Designing a nanobody against a Methanohalophilus halophilus protein

The target is the polymerase beta nucleotidyltransferase domain-containing protein of Methanohalophilus halophilus, possibly just one domain of it: MITFCQRNDIAFLGLFGSFSRREQTRDSDIDLLVSFSETKSLIDHIRMEEELEDLLGIKVDLVTEKSLSPYISSHIRQDLKILYCEG

The starting nanobody, numbered sequentially along its chain: EVQLVESGGGVVQPGGSLRLSCAASGSIDDIIVMAWYRQAPGKQRELVALININDSIRSADSVKGRFTISRVNAKDTVYLQMNSLRPEDTALYYCYMLGVRGRILVEYWGQGTLVTVSS

Modelled complex:
């Protein structure tokens, strides 16, 4: 995970949603919140989701901080568990 | 500090079997993934098999049908049953876990257990 973050210019990666709250079901996606230190394309985003799915064996929903409204962002931060934070 | 402790490695003849086990030395709140990786001399570390919190399993093509991963949720323990072993399976086998500690996710790696398959 750390090597993956460094390789992809990830400044932050955190877990939220049902997996963070222990409410996941068999069909739940794992929700990951991400921010980048460099601009990333849509193709980069899709590739990173697929790589994370390979590492976890679970379908990944990779959400950027920039895509969130302030209301949703505050709600997510209550559940957030930090996996990687660039120091 | 939580450490992963592997056991069950050793020397075995081709066609033989081994069972690797790995247990956490402390408590991990929620384990998202348990896995076995291996590294042969001069090669990169590669995934052998994983089992996740949903009990879904993935295995490398090279071990499919021969190796079986399983876990005991109550004990933070993962096993790898290795059957029909080949010389190409000779490697250092590492236990891996991704788990929750408070408000962070932590990667845990074992020190490795050596498996040698030789005639």
């Amino acid at each position: 995970m750390i090597t993956f973050c460094q390789r992809n210019d990830i400044a932050f990666l955190g877990l939220f949603g049902s997996f963070s709250r222990r409410e996941q079901t068999r069909d739940s996606d794992i929700d990951l919140l991400v921010s980048f230190s460099e601009t990333k394309s849509l193709i980069d985003h899709i590739r990173m989701e697929e790589e994370l799915e390979d590492l976890l064996g679970i379908k990944v929903d990779l959400v950027t901080e920039k895509s969130l409204s302030p209301y949703i962002s505050s709600h997510i931060r209550q559940d957030l568990k930090i996996l990687y934070c660039e120091g | 500090e939580v450490q992963l402790v592997e056991s069950g490695g050793g020397v075995v003849q081709p066609g033989g079997s081994l069972r690797l086990s790995c247990a956490a030395s402390g408590s991990i709140d929620d384990i998202i993934v348990m896995a076995w990786y291996r590294q042969a001399p001069g090669k990169q570390r590669e995934l052998v098999a994983l089992i996740n919190i949903n009990d879904s399993i993935r295995s490398a093509d090279s071990v499919k049908g021969r190796f079986t991963i399983s876990r005991v949720n109550a004990k933070d323990t993962v096993y790898l049953q290795m059957n029909s072993l080949r010389p190409e399976d000779t490697a250092l086998y590492y236990c891996y876990m991704l788990g929750v500690r408070g408000r962070i996710l932590v990667e845990y790696w074992g020190q490795g257990t050596l498996v040698t398959v030789s005639s």

Every structure and outcome here is a computed prediction, not a laboratory measurement.

1. R58K with R103S: keep or toss, binding-wise? Toss; predicted binding worsens sharply. In the starting nanobody, R58 in CDR2 forms a salt bridge with target D54, and R103 in CDR3 hydrogen-bonds to target I82, backbone to backbone. Lysine retains the charge and serine the backbone, yet the variant has no reliable placement on the target. The contacts do not explain why, and the start remains the working design.

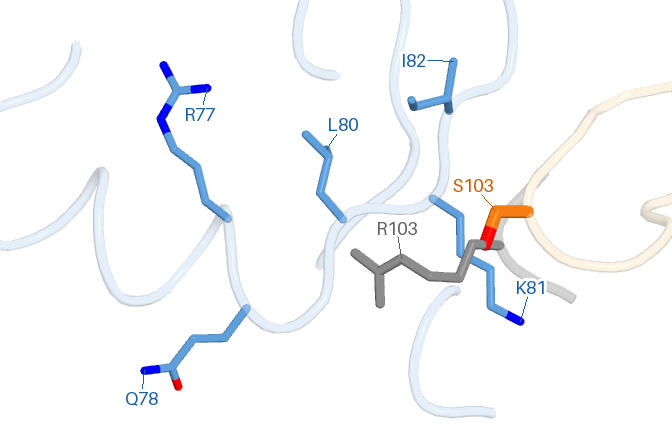
R103S near target R77, Q78, L80, K81 and I82, with the old side chain gray, the new one orange and the target's residues blue. These views use one predicted model apiece and draw its polar contacts as dashes; a bond that most other predictions lack is treated as absent in the text.

2. Is the variant with R103S and I104L predicted to bind more strongly or more weakly? Much more weakly. Binder I104 rests against target I82, next to the backbone bond from position 103. Leucine is just as hydrophobic but branches differently, which might spoil the fit, though neither mutation can be singled out. No dependable complex emerges, and both are dropped.

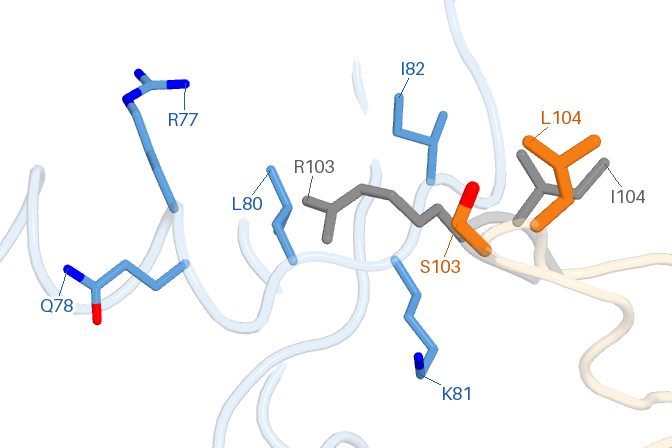
R103S and I104L overlaid on the earlier design's pose, near target R77, Q78, L80, K81 and I82.

3. Do N54Y and E107W make this a better binder? No, a far worse one, by prediction. Binder N54 in CDR2 only grazes the target, whereas E107 in CDR3 hydrogen-bonds to the backbone of target M1 and I2. Tryptophan removes that carboxylate and adds bulk, a plausible cost, but the tyrosine could also be responsible. The binding pose becomes uncertain, and neither mutation stays.

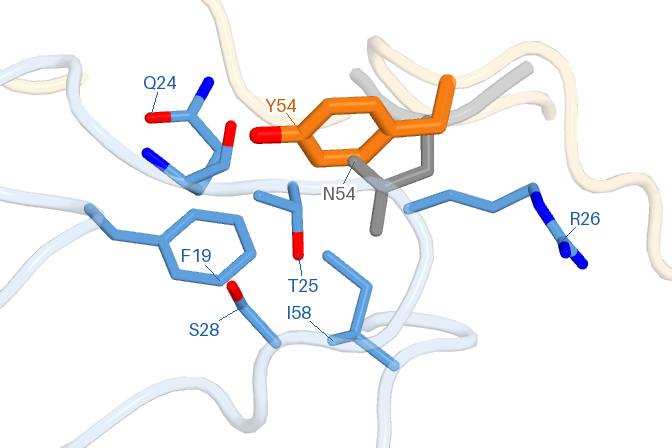
N54Y overlaid on the earlier design's pose, near target F19, Q24, T25, R26 and I58.

4. Consider L50T with N54F, both in CDR2. Do they raise, lower or preserve predicted binding? They raise it. Both original residues hardly reach the target. Now T50 sits against the helical target residue L55 and hydrogen-bonds to its backbone. F54 lies against target F19, Q24, T25, R26 and I58, and its backbone bonds to R26. Binder V33 and L47 also gain contact with target L55, and binder I53 with target Q24. Two loose spots appear to be filled, though the credit cannot be divided. This becomes the working design.

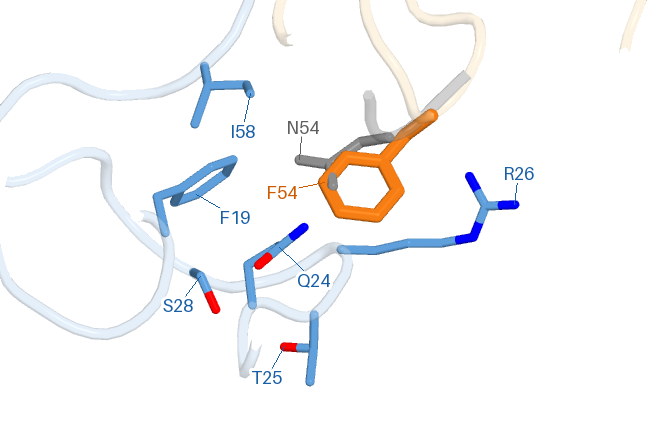
N54F among target F19, Q24, T25, R26 and I58.

5. True or false: R103G weakens predicted binding. True, and severely. Binder R103 holds target I82 through its backbone, which glycine could also do, but the variant finds no convincing pose. A second glycine beside binder G102 may leave CDR3 too flexible to line up with the target's strand. Arginine stays.

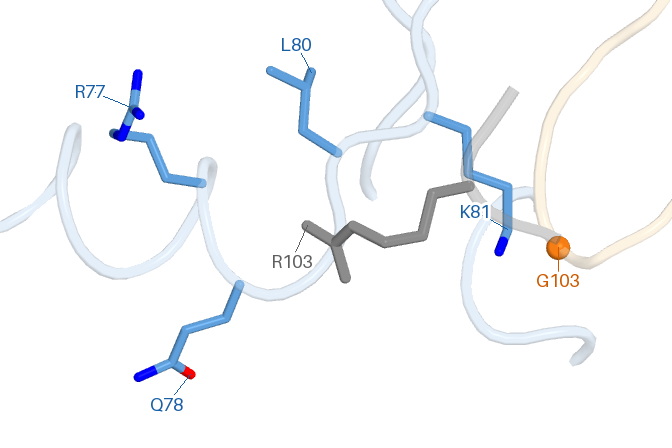
R103G overlaid on the earlier design's pose, near target R77, Q78, L80 and K81.

6. F54P: keep or toss? Toss; modelled binding falls steeply, with no trustworthy pose. Binder F54 offers a broad ring to the target surface around F19 and I58, plus a backbone bond to target R26. Proline covers much less area, constrains the loop and lacks a backbone NH, any of which could account for the loss.

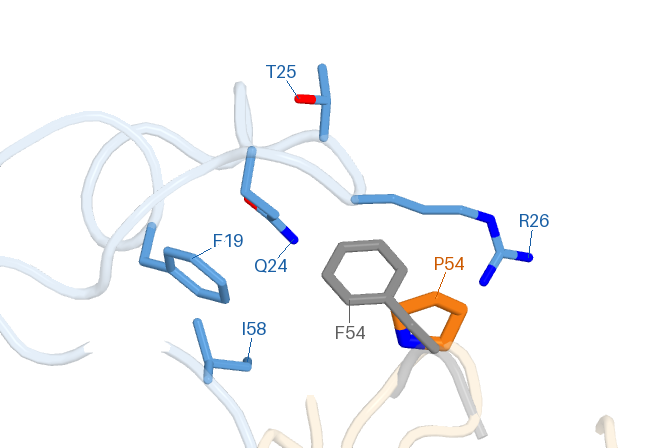
F54P overlaid on the earlier design's pose, near target F19, Q24, T25, R26 and I58.

7. Which word fits the N52Y variant's predicted binding, stronger or weaker? Weaker, by a wide margin. Binder N52 in CDR2 hydrogen-bonds to the backbone of target L56 and G57, where a helix gives way to a loop, and touches target I58. Tyrosine probably cannot fit where that compact amide does. The variant cannot be placed with confidence and is set aside.

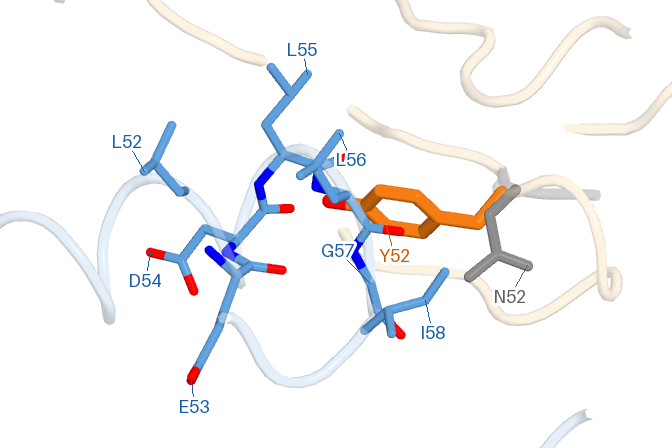
N52Y overlaid on the earlier design's pose, near target E53, D54, L55, L56, G57 and I58.

8. Does R103L make this a better binder? No, it is predicted to be about the same. Leucine makes the same backbone bond to target I82 that arginine does. The positive charge therefore seems dispensable, which fits the idea that glycine's problem is flexibility. The working design keeps R103.

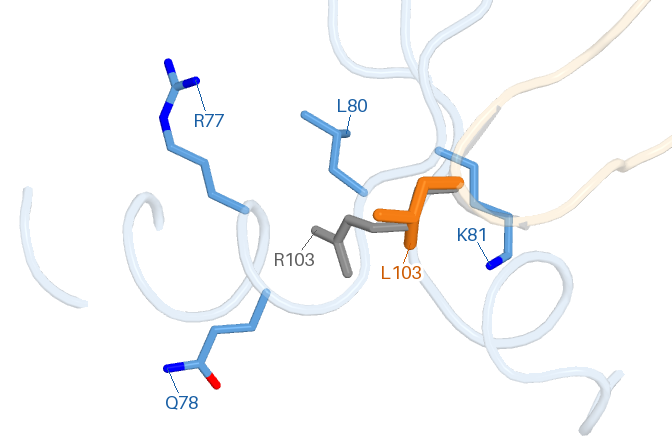
R103L near target R77, Q78, L80 and K81.

9. Consider I53L with R58K. Do they raise, lower or preserve computed binding? They lower it greatly. In the working design, binder I53 touches target F19 and Q24. Binder R58 forms its salt bridge with target D54, bonds to the backbone of target E53 and lies against target G57. Both swaps are conservative, yet no reliable pose survives, and the pair cannot show which matters. Both are discarded.

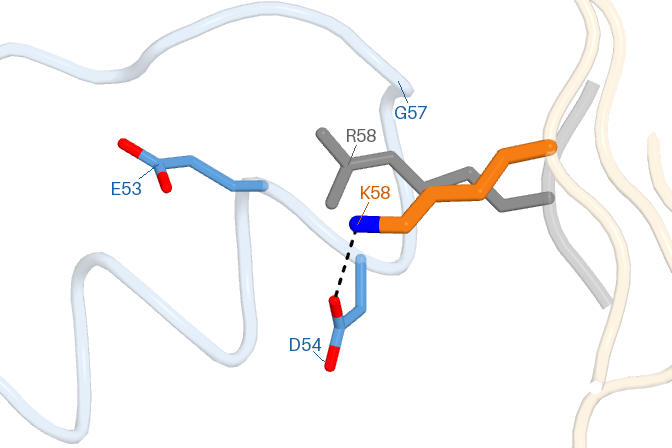
R58K near target E53, D54 and G57.

10. True or false: V33H with F54L makes the nanobody a weaker binder. True; it is predicted to be much weaker, with no settled pose. Binder V33 in CDR1 nestles against target L55 and L56, a hydrophobic spot that may not suit a larger, polar histidine. Leucine at binder position 54 gives up the flat aromatic face. Either could be costly, and neither is carried forward.

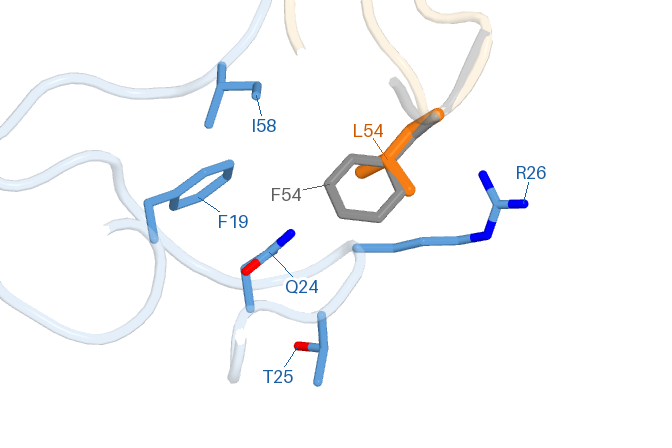
F54L overlaid on the earlier design's pose, near target F19, Q24, T25, R26 and I58.

11. T50N: keep or toss? Toss; predicted binding worsens. Threonine both touches target L55 and bonds to its backbone, while asparagine bonds to the backbone of target D54 instead. Binder V33 and L47 lose their contacts with L55, and binder N52 loses its bond to target L56. A new hydrogen bond apparently cannot make up for disturbing the surrounding fit.

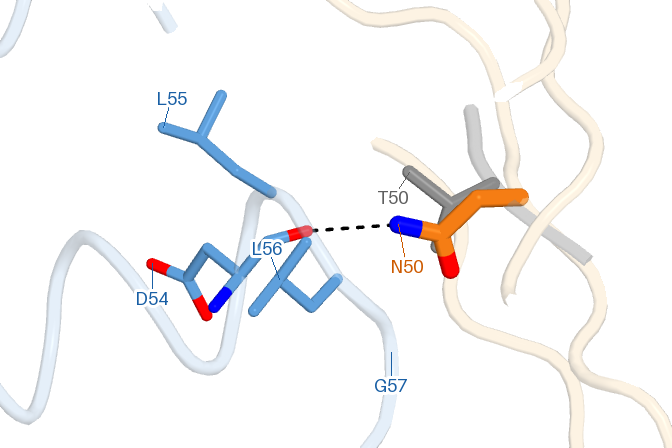
T50N near target D54, L55, L56 and G57.

12. With R103S alone, is predicted binding stronger or weaker? Stronger. Serine keeps the backbone bond to target I82, so the contacts do not explain the gain. Perhaps it sheds a long, unneeded side chain without becoming as flexible as glycine. The same mutation appears in variants 1 and 2, but with other mutations and before L50T and N54F, so those losses say little about it alone. S103 joins the working design.

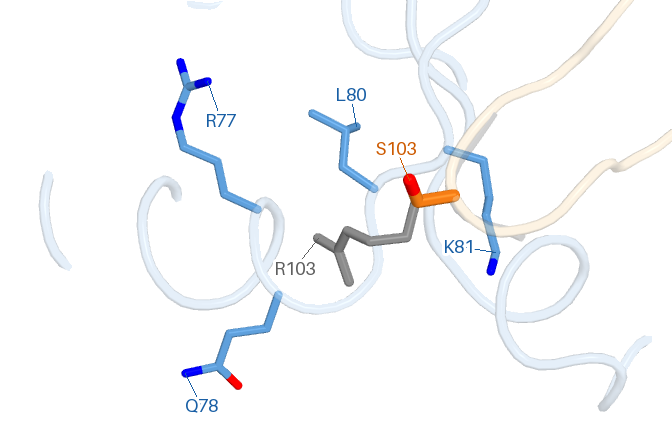
R103S near target R77, Q78, L80 and K81.

13. Does N52F make this a better binder? No, a far worse one in the prediction, with no credible pose. Phenylalanine has no polar group to replace the bonds from binder N52 to the backbone of target L56 and G57. Together with N52Y, this suggests that the site needs a small hydrogen-bonding side chain and has little room for a ring. N52 stays.

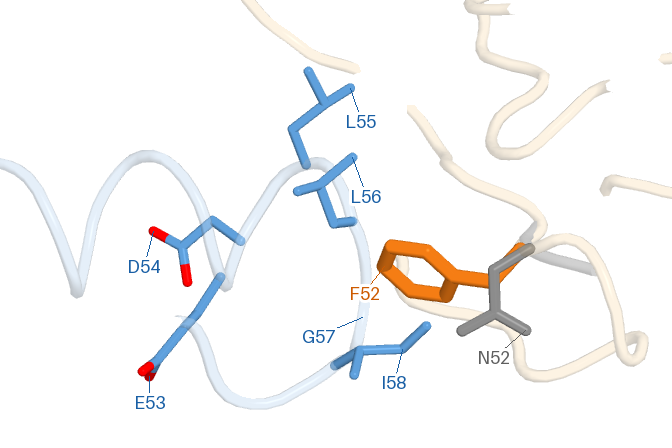
N52F overlaid on the earlier design's pose, near target E53, D54, L55, L56, G57 and I58.

14. Consider T50V. Does it raise, lower or preserve predicted binding? It lowers it drastically, leaving the pose uncertain. Valine has nearly threonine's shape, but a methyl replaces the hydroxyl, so its side chain cannot bond to the backbone of target L55. The starting leucine docks without that bond, but in the closer fit of the working design the hydroxyl seems important. T50 is retained.

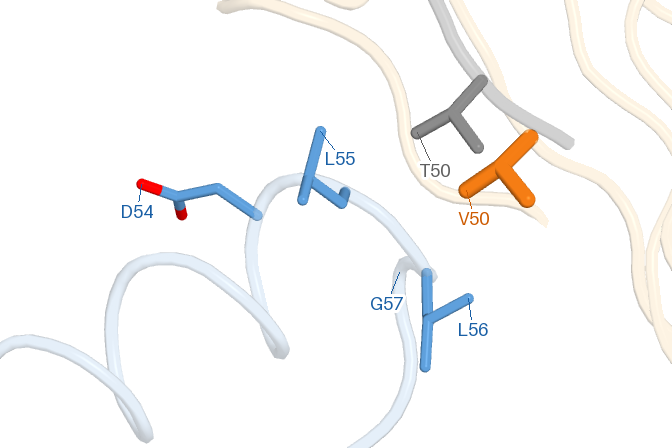
T50V near target D54, L55, L56 and G57.

15. True or false: V100T weakens predicted binding. False; it strengthens it. At this CDR3 position, threonine rests on target K81 just as valine does, and binder L105 now touches K81 too. A hydroxyl may be more comfortable than a methyl beside a lysine, although no new hydrogen bond appears. T100 enters the working design.

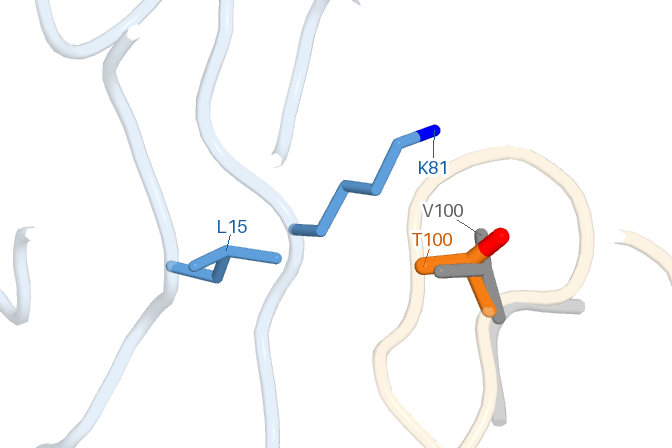
V100T near target L15 and K81.

16. R58K on its own: keep or toss? Either; predicted binding is about unchanged. Lysine keeps the salt bridge with target D54 but gives up arginine's contacts with target E53 and G57, suggesting that the charge pairing matters most. This hints that the loss in variant 9 involves I53L, although the working design has changed since then. R58 stays.

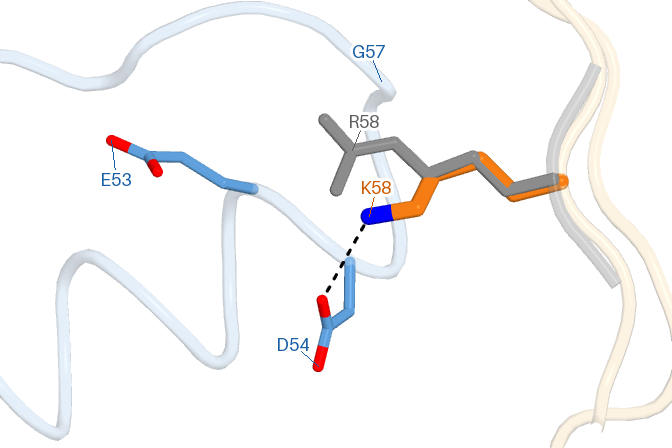
R58K near target E53, D54 and G57.

The best design overall is variant 15, carrying L50T, N54F, V100T and R103S. It has a confidently modelled interface and is predicted to bind far better than the start: EVQLVESGGGVVQPGGSLRLSCAASGSIDDIIVMAWYRQAPGKQRELVATINIFDSIRSADSVKGRFTISRVNAKDTVYLQMNSLRPEDTALYYCYMLGTRGSILVEYWGQGTLVTVSS

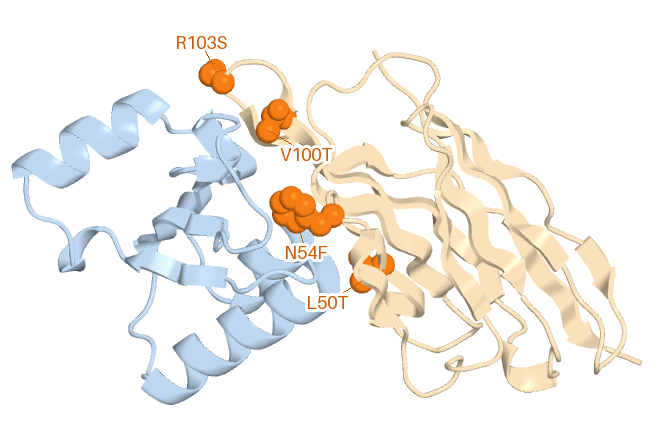
The whole final complex, with the target pale blue, the binder pale orange and the side chains that differ from the start as orange spheres.

The predictions favor a binder that surrounds target L55 with hydrophobic side chains, here V33, Y37, L47 and Y96, while small polar ones, T50 and N52, bond to the target backbone from L55 to G57. They favor phenylalanine at binder position 54, against target F19, I58 and the Q24 to R26 loop. Arginine or lysine at binder position 58 pairs with target D54. Binder D30 likewise pairs with target R22, though it is never varied.

In CDR3, the predictions favor backbone bonds from binder G102, S103 and L105 to target K81 and I82, with serine preferred at 103 and threonine at 100. Binder L105 also covers target L15 and L83, and E107 holds the start of the target chain.

The mutations to avoid, by these predictions, are aromatic rings at binder position 52, proline at 54, glycine at 103, and valine or asparagine at 50. V33H, I53L, N54Y, F54L, I104L and E107W appear only in unfavorable pairs, so their individual effects remain unknown.